# Fitting a nanobody to an RlpA-like barrel

A site made largely of loops, with charged and polar groups scattered among hydrophobic ones, poses a chemical problem: a binder must make up for the water it displaces while fitting an uneven surface. Here that site belongs to an RlpA-like double-psi beta-barrel domain-containing protein from Agaricales. All structures and outcomes below are computed predictions, untested by experiment.

Target sequence: MVNTKSFFATLAALSLSIGSATAFTGRASWDVLGTKPCPIECDKNLDYRVALPITLFPNGERCCERVHVQYQDRGIDVTFTDLCLSCANSFNISLSHQAFSQIADLKLGQIYPVDWTFFPKA

Starting nanobody: QVQLVESGGGLVQAGGSLRLSCAASRSISSDYNYGWYRQAPGKQRELVADINGDGRIIYADSVKGRFTIARDNAKNTAYLQMNSLKPEDTAVYYCNAFRPGPRSGDLWGQGTQVTVSS

Here is the predicted structure of the unmutated complex.
Amino acid sequence: MVNTKSFFATLAALSLSIGSATAFTGRASWDVLGTKPCPIECDKNLDYRVALPITLFPNGERCCERVHVQYQDRGIDVTFTDLCLSCANSFNISLSHQAFSQIADLKLGQIYPVDWTFFPKA
Amino acid sequence: QVQLVESGGGLVQAGGSLRLSCAASRSISSDYNYGWYRQAPGKQRELVADINGDGRIIYADSVKGRFTIARDNAKNTAYLQMNSLKPEDTAVYYCNAFRPGPRSGDLWGQGTQVTVSS
């Protein structure tokens, strides 16, 4: 009779408490973005920009805030400068072509799923 | 003015099937994507399935393996075959036609109700 001994190596996983940031999930497309109706000029460097759904920000709330956009293993940080009318009632977003091209081929036209979240306020 | 008209919604028993159709009122460019979105009460519209002009397909994780999207460009029509339906699939289903950028745009249908009873 052969005695078998089981080794249980208990790895104590150090769980880091990462503060929860609400991420929204939707489609990302790209277009030529404006800076309206955000009430101020947000950033003189307008290459990396996003338009967010008008129904979430009907008065331009949070204009000029920074947004992280994640697609698969690629991400880009953009500035909220425009409202997306066609994104109404959804979590869909529209990126400047410069921002979109950092995370996907422009020929795709749109990508999904895309997670986006505002940067934490200091 | 192009209109998208959905049909094929209704009440169905859990585990059942439905086929949704979306017809464009006139020919649209073949580079449009056809998509299906759904909206349950109190929620935002969410993507269910999308098929682009080249035949590339996207599914939401919640419907993969159960739903199938197809398009027939000659009929200006998109289809959503919904199998193994669950109560959580209950929603208004909207057809979408999306023109990619630059100058992107969406066309939306009025929606068709799908109700899945337990």
């Amino acid at each position: 009779m052969v005695n078998t001994k089981s080794f249980f190596a208990t790895l104590a996983a150090l769980s880091l408490s990462i503060g929860s940031a609400t991420a929204f999930t939707g489609r990302a497309s790209w277009d030529v973005l404006g800076t309206k109706p955000c009430p101020i000029e947000c950033d003189k460097n307008l290459d990396y920009r996003v338009a967010l759904p008008i129904t979430l920000f009907p008065n331009g709330e949070r204009c000029c805030e920074r947004v992280h956009v994640q697609y698969q293993d690629r991400g880009i940080d953009v500035t909220f400068t425009d409202l997306c009318l066609s994104c109404a009632n959804s979590f869909n977003i529209s990126l400047s072509h410069q921002a979109f091209s950092q995370i996907a081929d422009l020929k795709l036209g749109q990508i999904y799923p895309v997670d986006w979240t505002f940067f934490p306020k200091a | 003015q192009v209109q998208l008209v959905e049909s094929g919604g209704g009440l169905v028993q859990a585990g059942g099937s439905l086929r949704l159709s979306c017809a464009a009122s006139r020919s649209i460019s073949s580079d449009y994507n056809y998509g299906w979105y759904r909206q349950a009460p109190g929620k935002q519209r969410e993507l269910v399935a999308d098929i682009n002009g080249d035949g590339r397909i996207i599914y939401a994780d919640s419907v993969k393996g159960r739903f199938t999207i197809a398009r027939d460009n000659a009929k200006n029509t998109a289809y959503l075959q919904m199998n193994s339906l669950k109560p959580e699939d209950t929603a208004v289903y909207y057809c979408n036609a999306f023109r990619p950028g630059p100058r992107s745009g969406d066309l939306w249908g009025q929606g068709t109700q799908v109700t899945v009873s337990s």

Numbering is sequential along each chain and follows no antibody scheme. Target residues are identified as such, and all others are the nanobody's. Each candidate is made from the running best, initially the starting nanobody.

## The CDR loops and the target's polar face

Q: Is the N33Y, D106S candidate going to bind the target worse?

A: Yes, far worse in the prediction. D106 in CDR3 forms a salt bridge with target R27 and a hydrogen bond to target S86, while N33 in CDR1 only grazes target Q110. The candidate cannot be placed reliably on the target. Losing the negative charge is a plausible cause, though the bulky tyrosine may contribute.

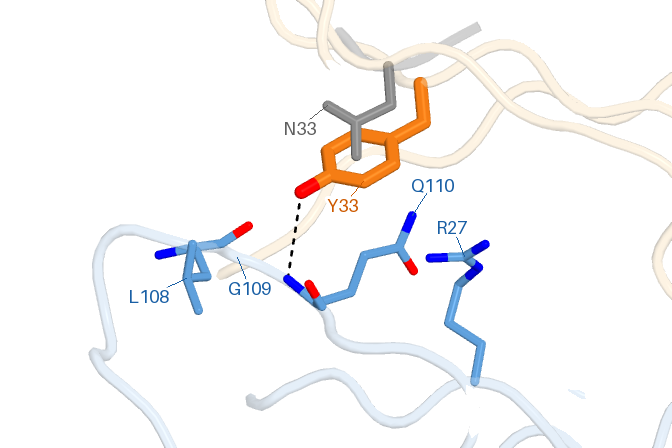
N33Y is shown near target R27 and Q110, with the old side chain gray, the new one orange and target residues blue. Dashes in these pictures mark polar contacts in a single prediction; a bond that most other predictions lack is treated as absent in the text.

Q: Do D50A, F98G and P102S bring about stronger binding than that of the running best?

A: No, predicted binding weakens greatly. D50 hydrogen-bonds to target Q110, F98 lies against target R27, S29 and Q110, and P102 rests on target W30. The smaller replacements give up a carboxylate and both rings, and no dependable complex emerges.

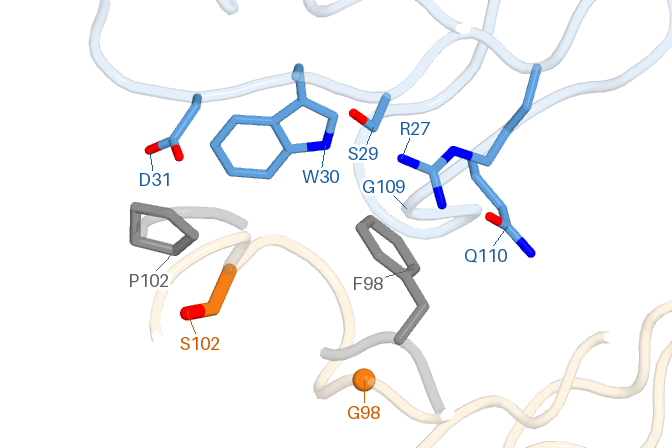
F98G and P102S are overlaid on the earlier pose beside target S29, W30 and Q110.

## CDR3 along target D31

Q: If the R99K, R103N candidate were made, would it lose grip on the target?

A: No, its grip is expected to tighten, and both mutations enter the running best. Position 99 has no lasting target contact before or after, and N103 keeps the backbone hydrogen bond that R103 makes to target D31. The contacts do not explain the gain.

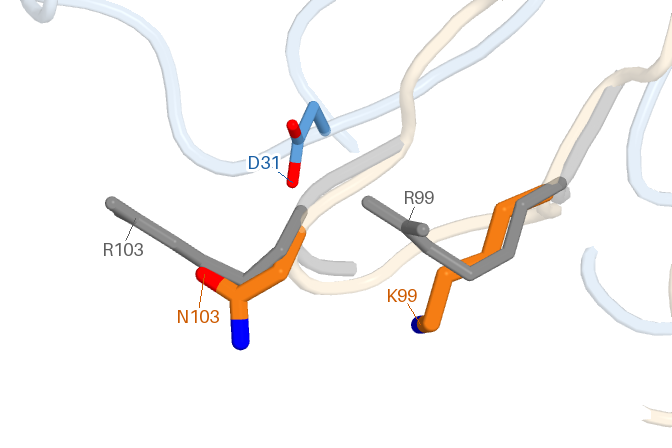
R103N and R99K are shown with target D31.

Q: Can you tell me whether S104A, G105V and D106E improve or worsen binding?

A: They improve predicted binding, and all three are carried forward. A104 gives up serine's side-chain hydrogen bond to target D31 but keeps the backbone one. Position 105 still has no steady partner, and E106 preserves the links to target R27 and S86. Nearby, P100 settles against target G109 while F98 leaves target R27. Glutamate's longer reach or a stiffer loop may help, but the effects are not separated.

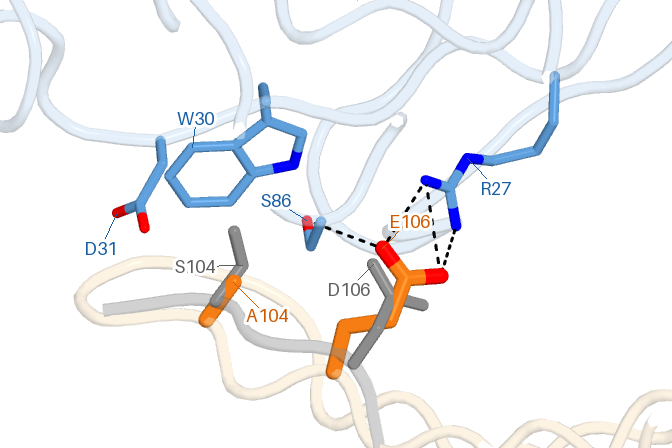
D106E and S104A are shown with target R27, D31 and S86.

## CDR2 and the middle of CDR3

Q: Would the D50Q, R56I, G101Y candidate bind less well than the running best?

A: Yes, it is predicted to bind far less well. The mutations alter D50's hydrogen-bonding group at target Q110, shorten the side chain lying on target L108, and put a large ring where G101 skims target W30 and D31. With no reliable placement for the candidate, any of these could be responsible.

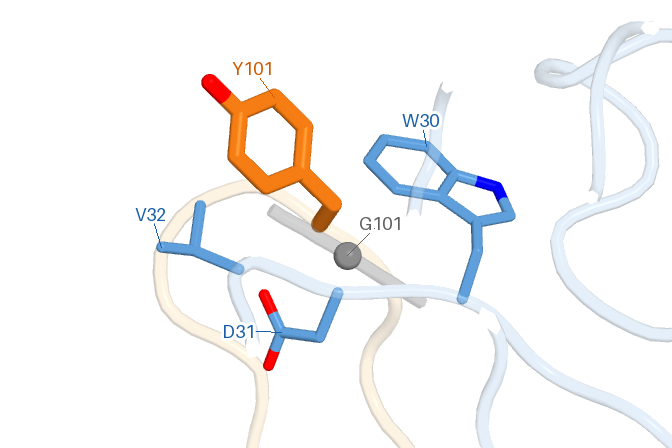
G101Y is overlaid on the earlier pose near target W30, D31 and V32.

Q: Is the F98L, G101N candidate going to bind worse?

A: Yes, modelled binding is much worse, and its geometry is uncertain. Leucine lacks the flat ring that F98 lays against target S29 and Q110. Asparagine may also crowd the loop near target W30 and D31, or resist a bend that glycine allows.

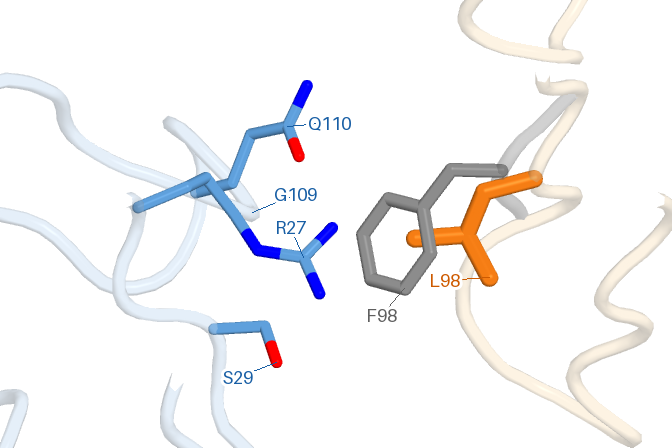
F98L is overlaid on the earlier pose beside target S29 and Q110.

Q: Do G53S, N103R and A104S bring about stronger binding?

A: No, computed binding weakens. Position 53 makes no steady contact either way. S104 regains its side-chain hydrogen bond to target D31, but R103 loses the backbone bond and merely brushes that residue. A bond gained at one position can accompany a loss next door.

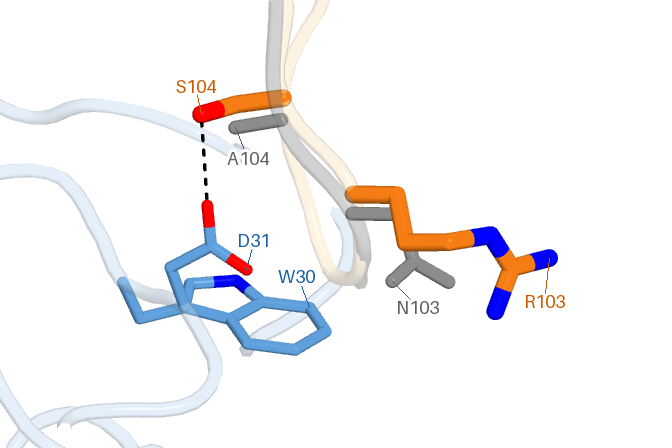
A104S and N103R are shown with target W30 and D31.

## The far end of CDR3 and the neighbouring loops

Q: If the I58T, E106K candidate were made, would it lose grip?

A: Yes, its predicted grip would loosen sharply, leaving no trustworthy arrangement. I58 covers target Y112, and threonine offers less hydrophobic surface. Lysine puts a positive charge where E106 pairs with target R27, so repulsion is a likely contributor.

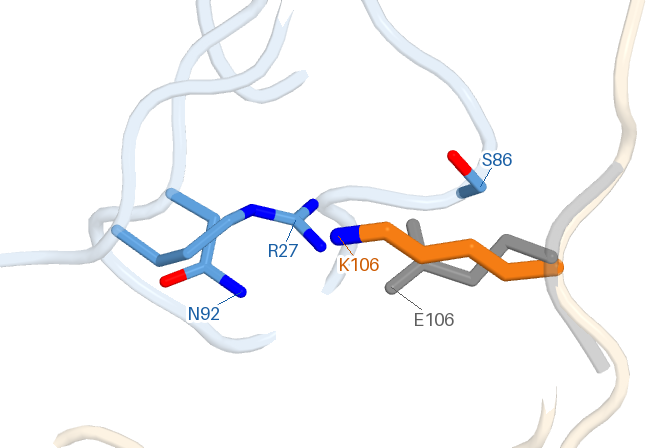
E106K is overlaid on the earlier pose near target R27, S86 and N92.

Q: Do P102F, N103D and E106S improve or worsen binding?

A: They worsen it greatly in the model, which finds no convincing fit. The proline against target W30 is replaced, an acid arrives beside the acidic target D31, and the charge facing target R27 disappears. Each is a plausible cost.

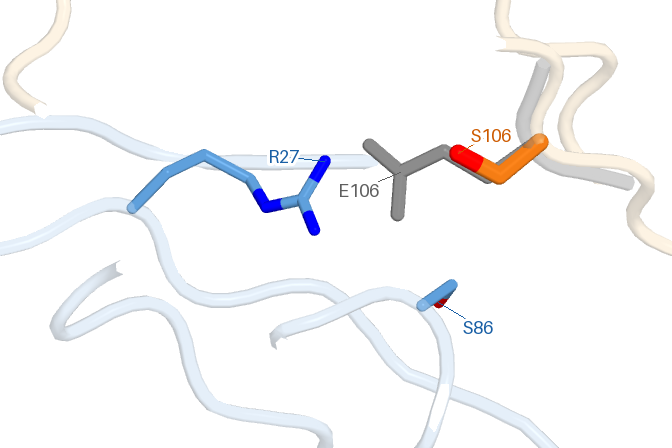
E106S is overlaid on the earlier pose with target R27 and S86.

Q: Would the N33H, I57T, A104G candidate bind less well than the running best?

A: Yes, far less well by prediction. H33 turns a glancing contact with target Q110 into packing and a hydrogen bond, and position 57 remains without a steady partner. However, G104 loses the backbone bond to target D31, and framework Q44 lifts off target N89 and S90. Glycine may leave the loop too flexible.

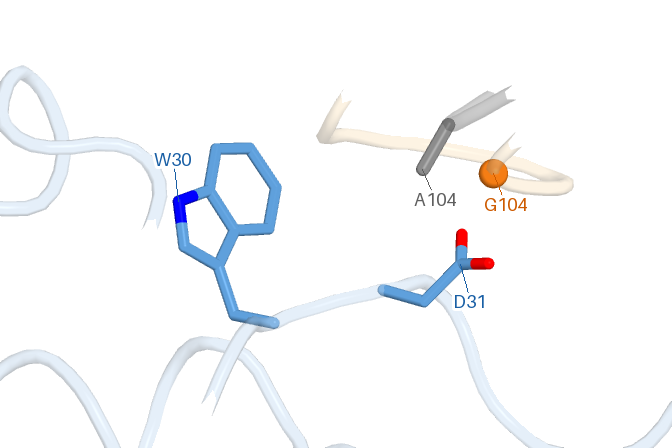
A104G is shown with target W30 and D31.

Q: Is the N103R, E106D candidate going to bind worse?

A: Yes, it is predicted to be worse. Position 103 keeps its backbone bond to target D31, and D106 still engages target R27 and S86. The contacts offer no explanation, but the result favors N103 and E106 as a pair.

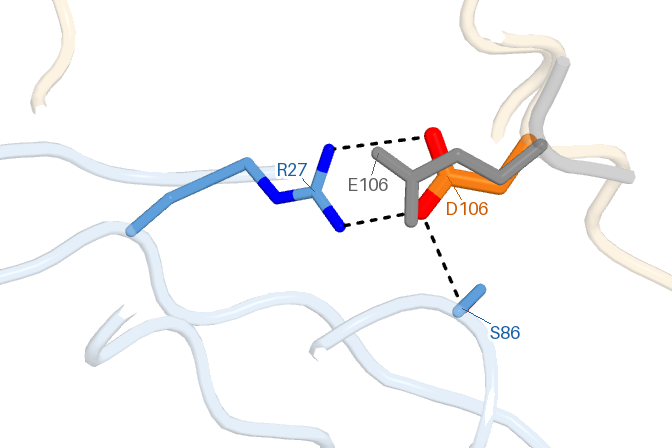
E106D is shown with target R27 and S86.

## Around target R27 and Q110

Q: Do F98E and P100N bring about stronger binding?

A: No, expected binding falls steeply, with no clear bound position. F98 lies on target S29 and Q110, and P100 on target G109. Swapping these rings for polar side chains probably sacrifices both packing and loop rigidity.

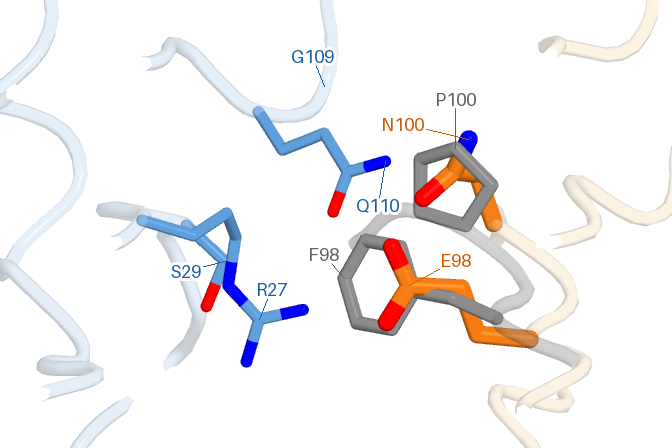
F98E and P100N are overlaid on the earlier pose near target S29, G109 and Q110.

Q: If the N103Y, E106H candidate were made, would it lose grip?

A: Yes, its modelled grip would loosen greatly. Y103 keeps the backbone bond to target D31 and adds packing on target V32. H106 still touches target S86 but loses the hydrogen bond to it and the salt bridge with target R27, while R45 slips off target S90. The lost polar pairing seems to outweigh the new packing.

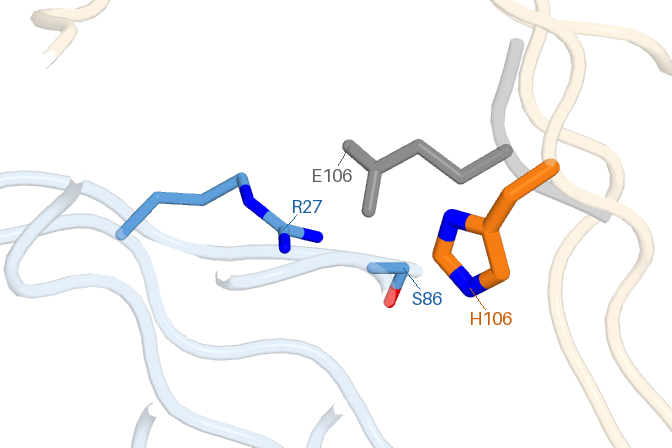
E106H is shown with target R27 and S86.

Q: Can you tell me whether N33S and F98L improve or worsen binding?

A: They worsen predicted binding severely, and the complex cannot be modelled with confidence. N33 hardly reaches target Q110, whereas F98 presses on it and on target S29. Both candidates carrying F98L fare badly, which points toward the missing ring without isolating it.

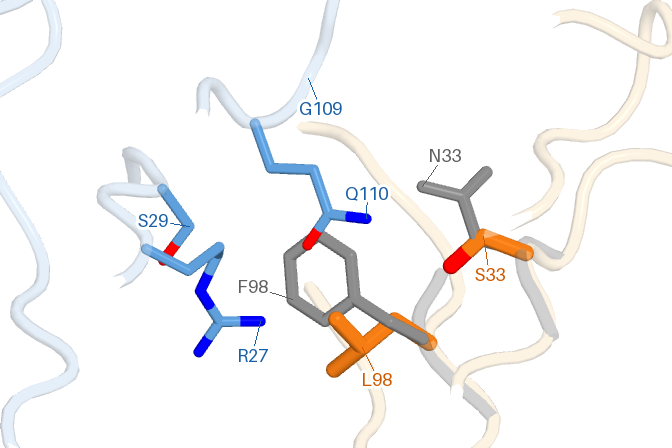
F98L and N33S are overlaid on the earlier pose beside target S29 and Q110.

Q: Would the N33H, R56I candidate bind less well than the running best?

A: Yes, it is expected to bind less well. H33 again gains packing and a hydrogen bond at target Q110, but I56 loses arginine's contact with target L108. Isoleucine, although hydrophobic, may be too short to reach that leucine.

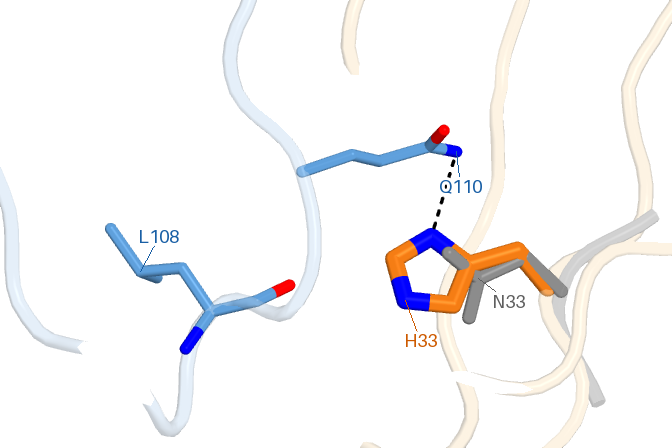
N33H is shown with target L108 and Q110.

## CDR3 beside target S29 to V32

Q: Is the K99R, P102T, N103H candidate going to bind worse?

A: Yes, far worse in the model. Position 99 still lacks a steady contact, H103 keeps the backbone bond to target D31, and R56 gains a hydrogen bond to the backbone of target L108. T102, however, only skims target W30, D31 and V32. Losing proline's rigid fit against the tryptophan is the likeliest cost.

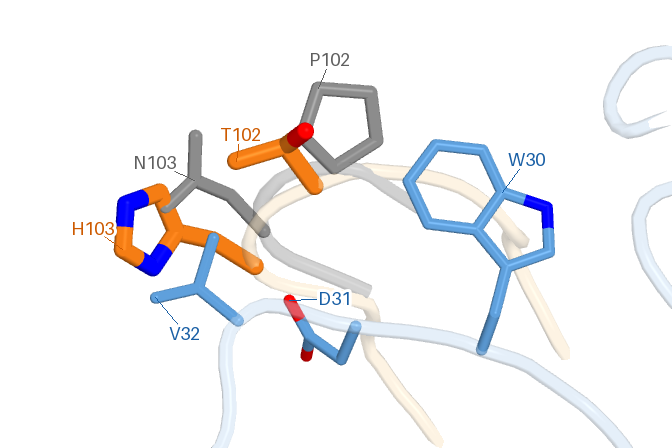
P102T and N103H are shown with target W30, D31 and V32.

Q: Do F98W and N103D bring about stronger binding?

A: No, predicted binding is much weaker, and no reliable docking results. Tryptophan is aromatic but may be too large for F98's place on target S29 and Q110. Aspartate may also be repelled by target D31, so neither mutation can take the blame alone.

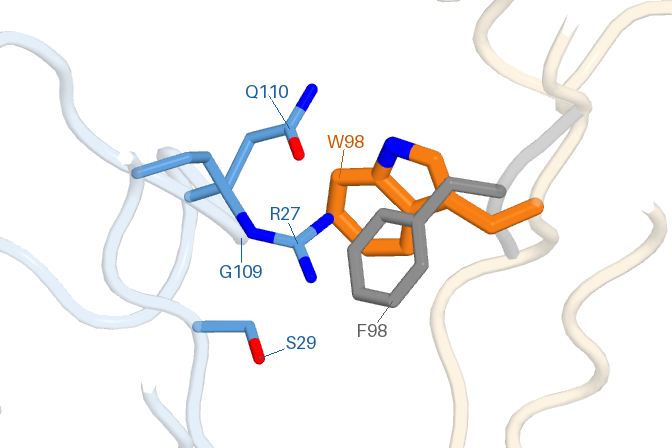
F98W is overlaid on the earlier pose near target S29 and Q110.

Q: If the N103R, A104S, V105G candidate were made, would it lose grip?

A: Yes, its computed grip would loosen greatly. S104 adds a side-chain hydrogen bond to target D31 and F98 regains target R27, but R103 loses its backbone bond. The drop exceeds that of G53S, N103R, A104S, suggesting that V105 helps shape the loop despite having no steady target contact.

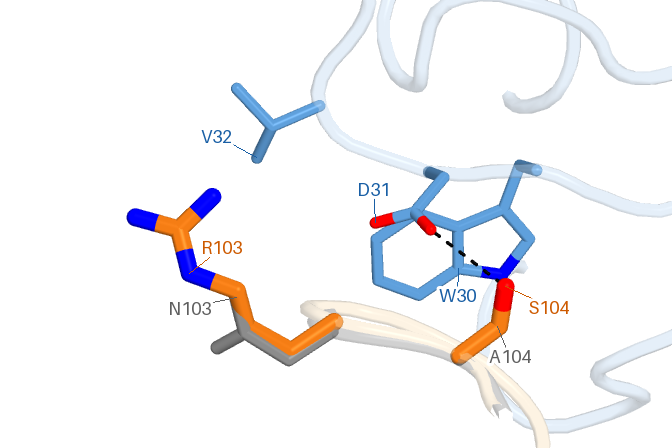
A104S and N103R are shown with target W30, D31 and V32.

## The whole interface

The overall best design carries R99K, R103N, S104A, G105V and D106E. It is predicted to bind far better than the start, with a confidently modelled interface.

Final sequence: QVQLVESGGGLVQAGGSLRLSCAASRSISSDYNYGWYRQAPGKQRELVADINGDGRIIYADSVKGRFTIARDNAKNTAYLQMNSLKPEDTAVYYCNAFKPGPNAVELWGQGTQVTVSS

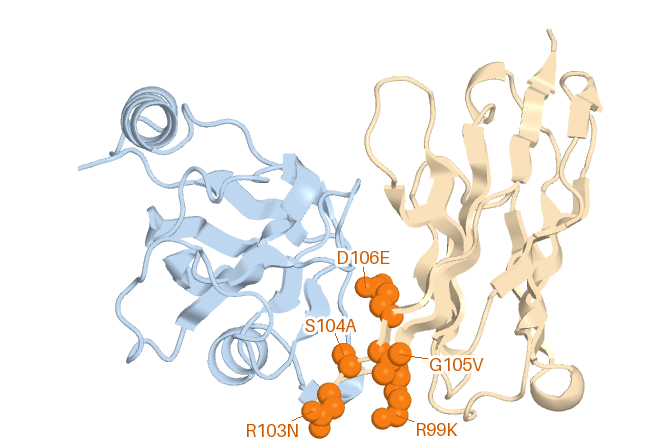
The final complex shows the target in pale blue and the nanobody in pale orange, with side chains that differ from the start as orange spheres.

The predictions favor an acid at 106 facing target R27 and S86, phenylalanine at 98 against target S29 and Q110, and prolines at 100 and 102 on target G109 and W30. They favor holding target D31 through the backbone of N103 and A104, with V105 possibly steadying the loop. Because mutations come in groups, each preference is an inference.

Around CDR3, the favored design keeps D50 bonded to target Q110, the long R56 on target L108, and hydrophobic L47 and I58 on target Y112. Framework Y37, Q44, R45 and W108, never varied here, supply hydrogen bonds along the target loop from S86 to N92.

The predictions disfavor candidates that remove or reverse the charge at 106, resize the ring at 98, replace those prolines, enlarge G101, put an acid at 103, or put glycine at 104 or 105. Above all, they favor preserving the salt bridge, ring packing and backbone bonds over adding contacts at their expense.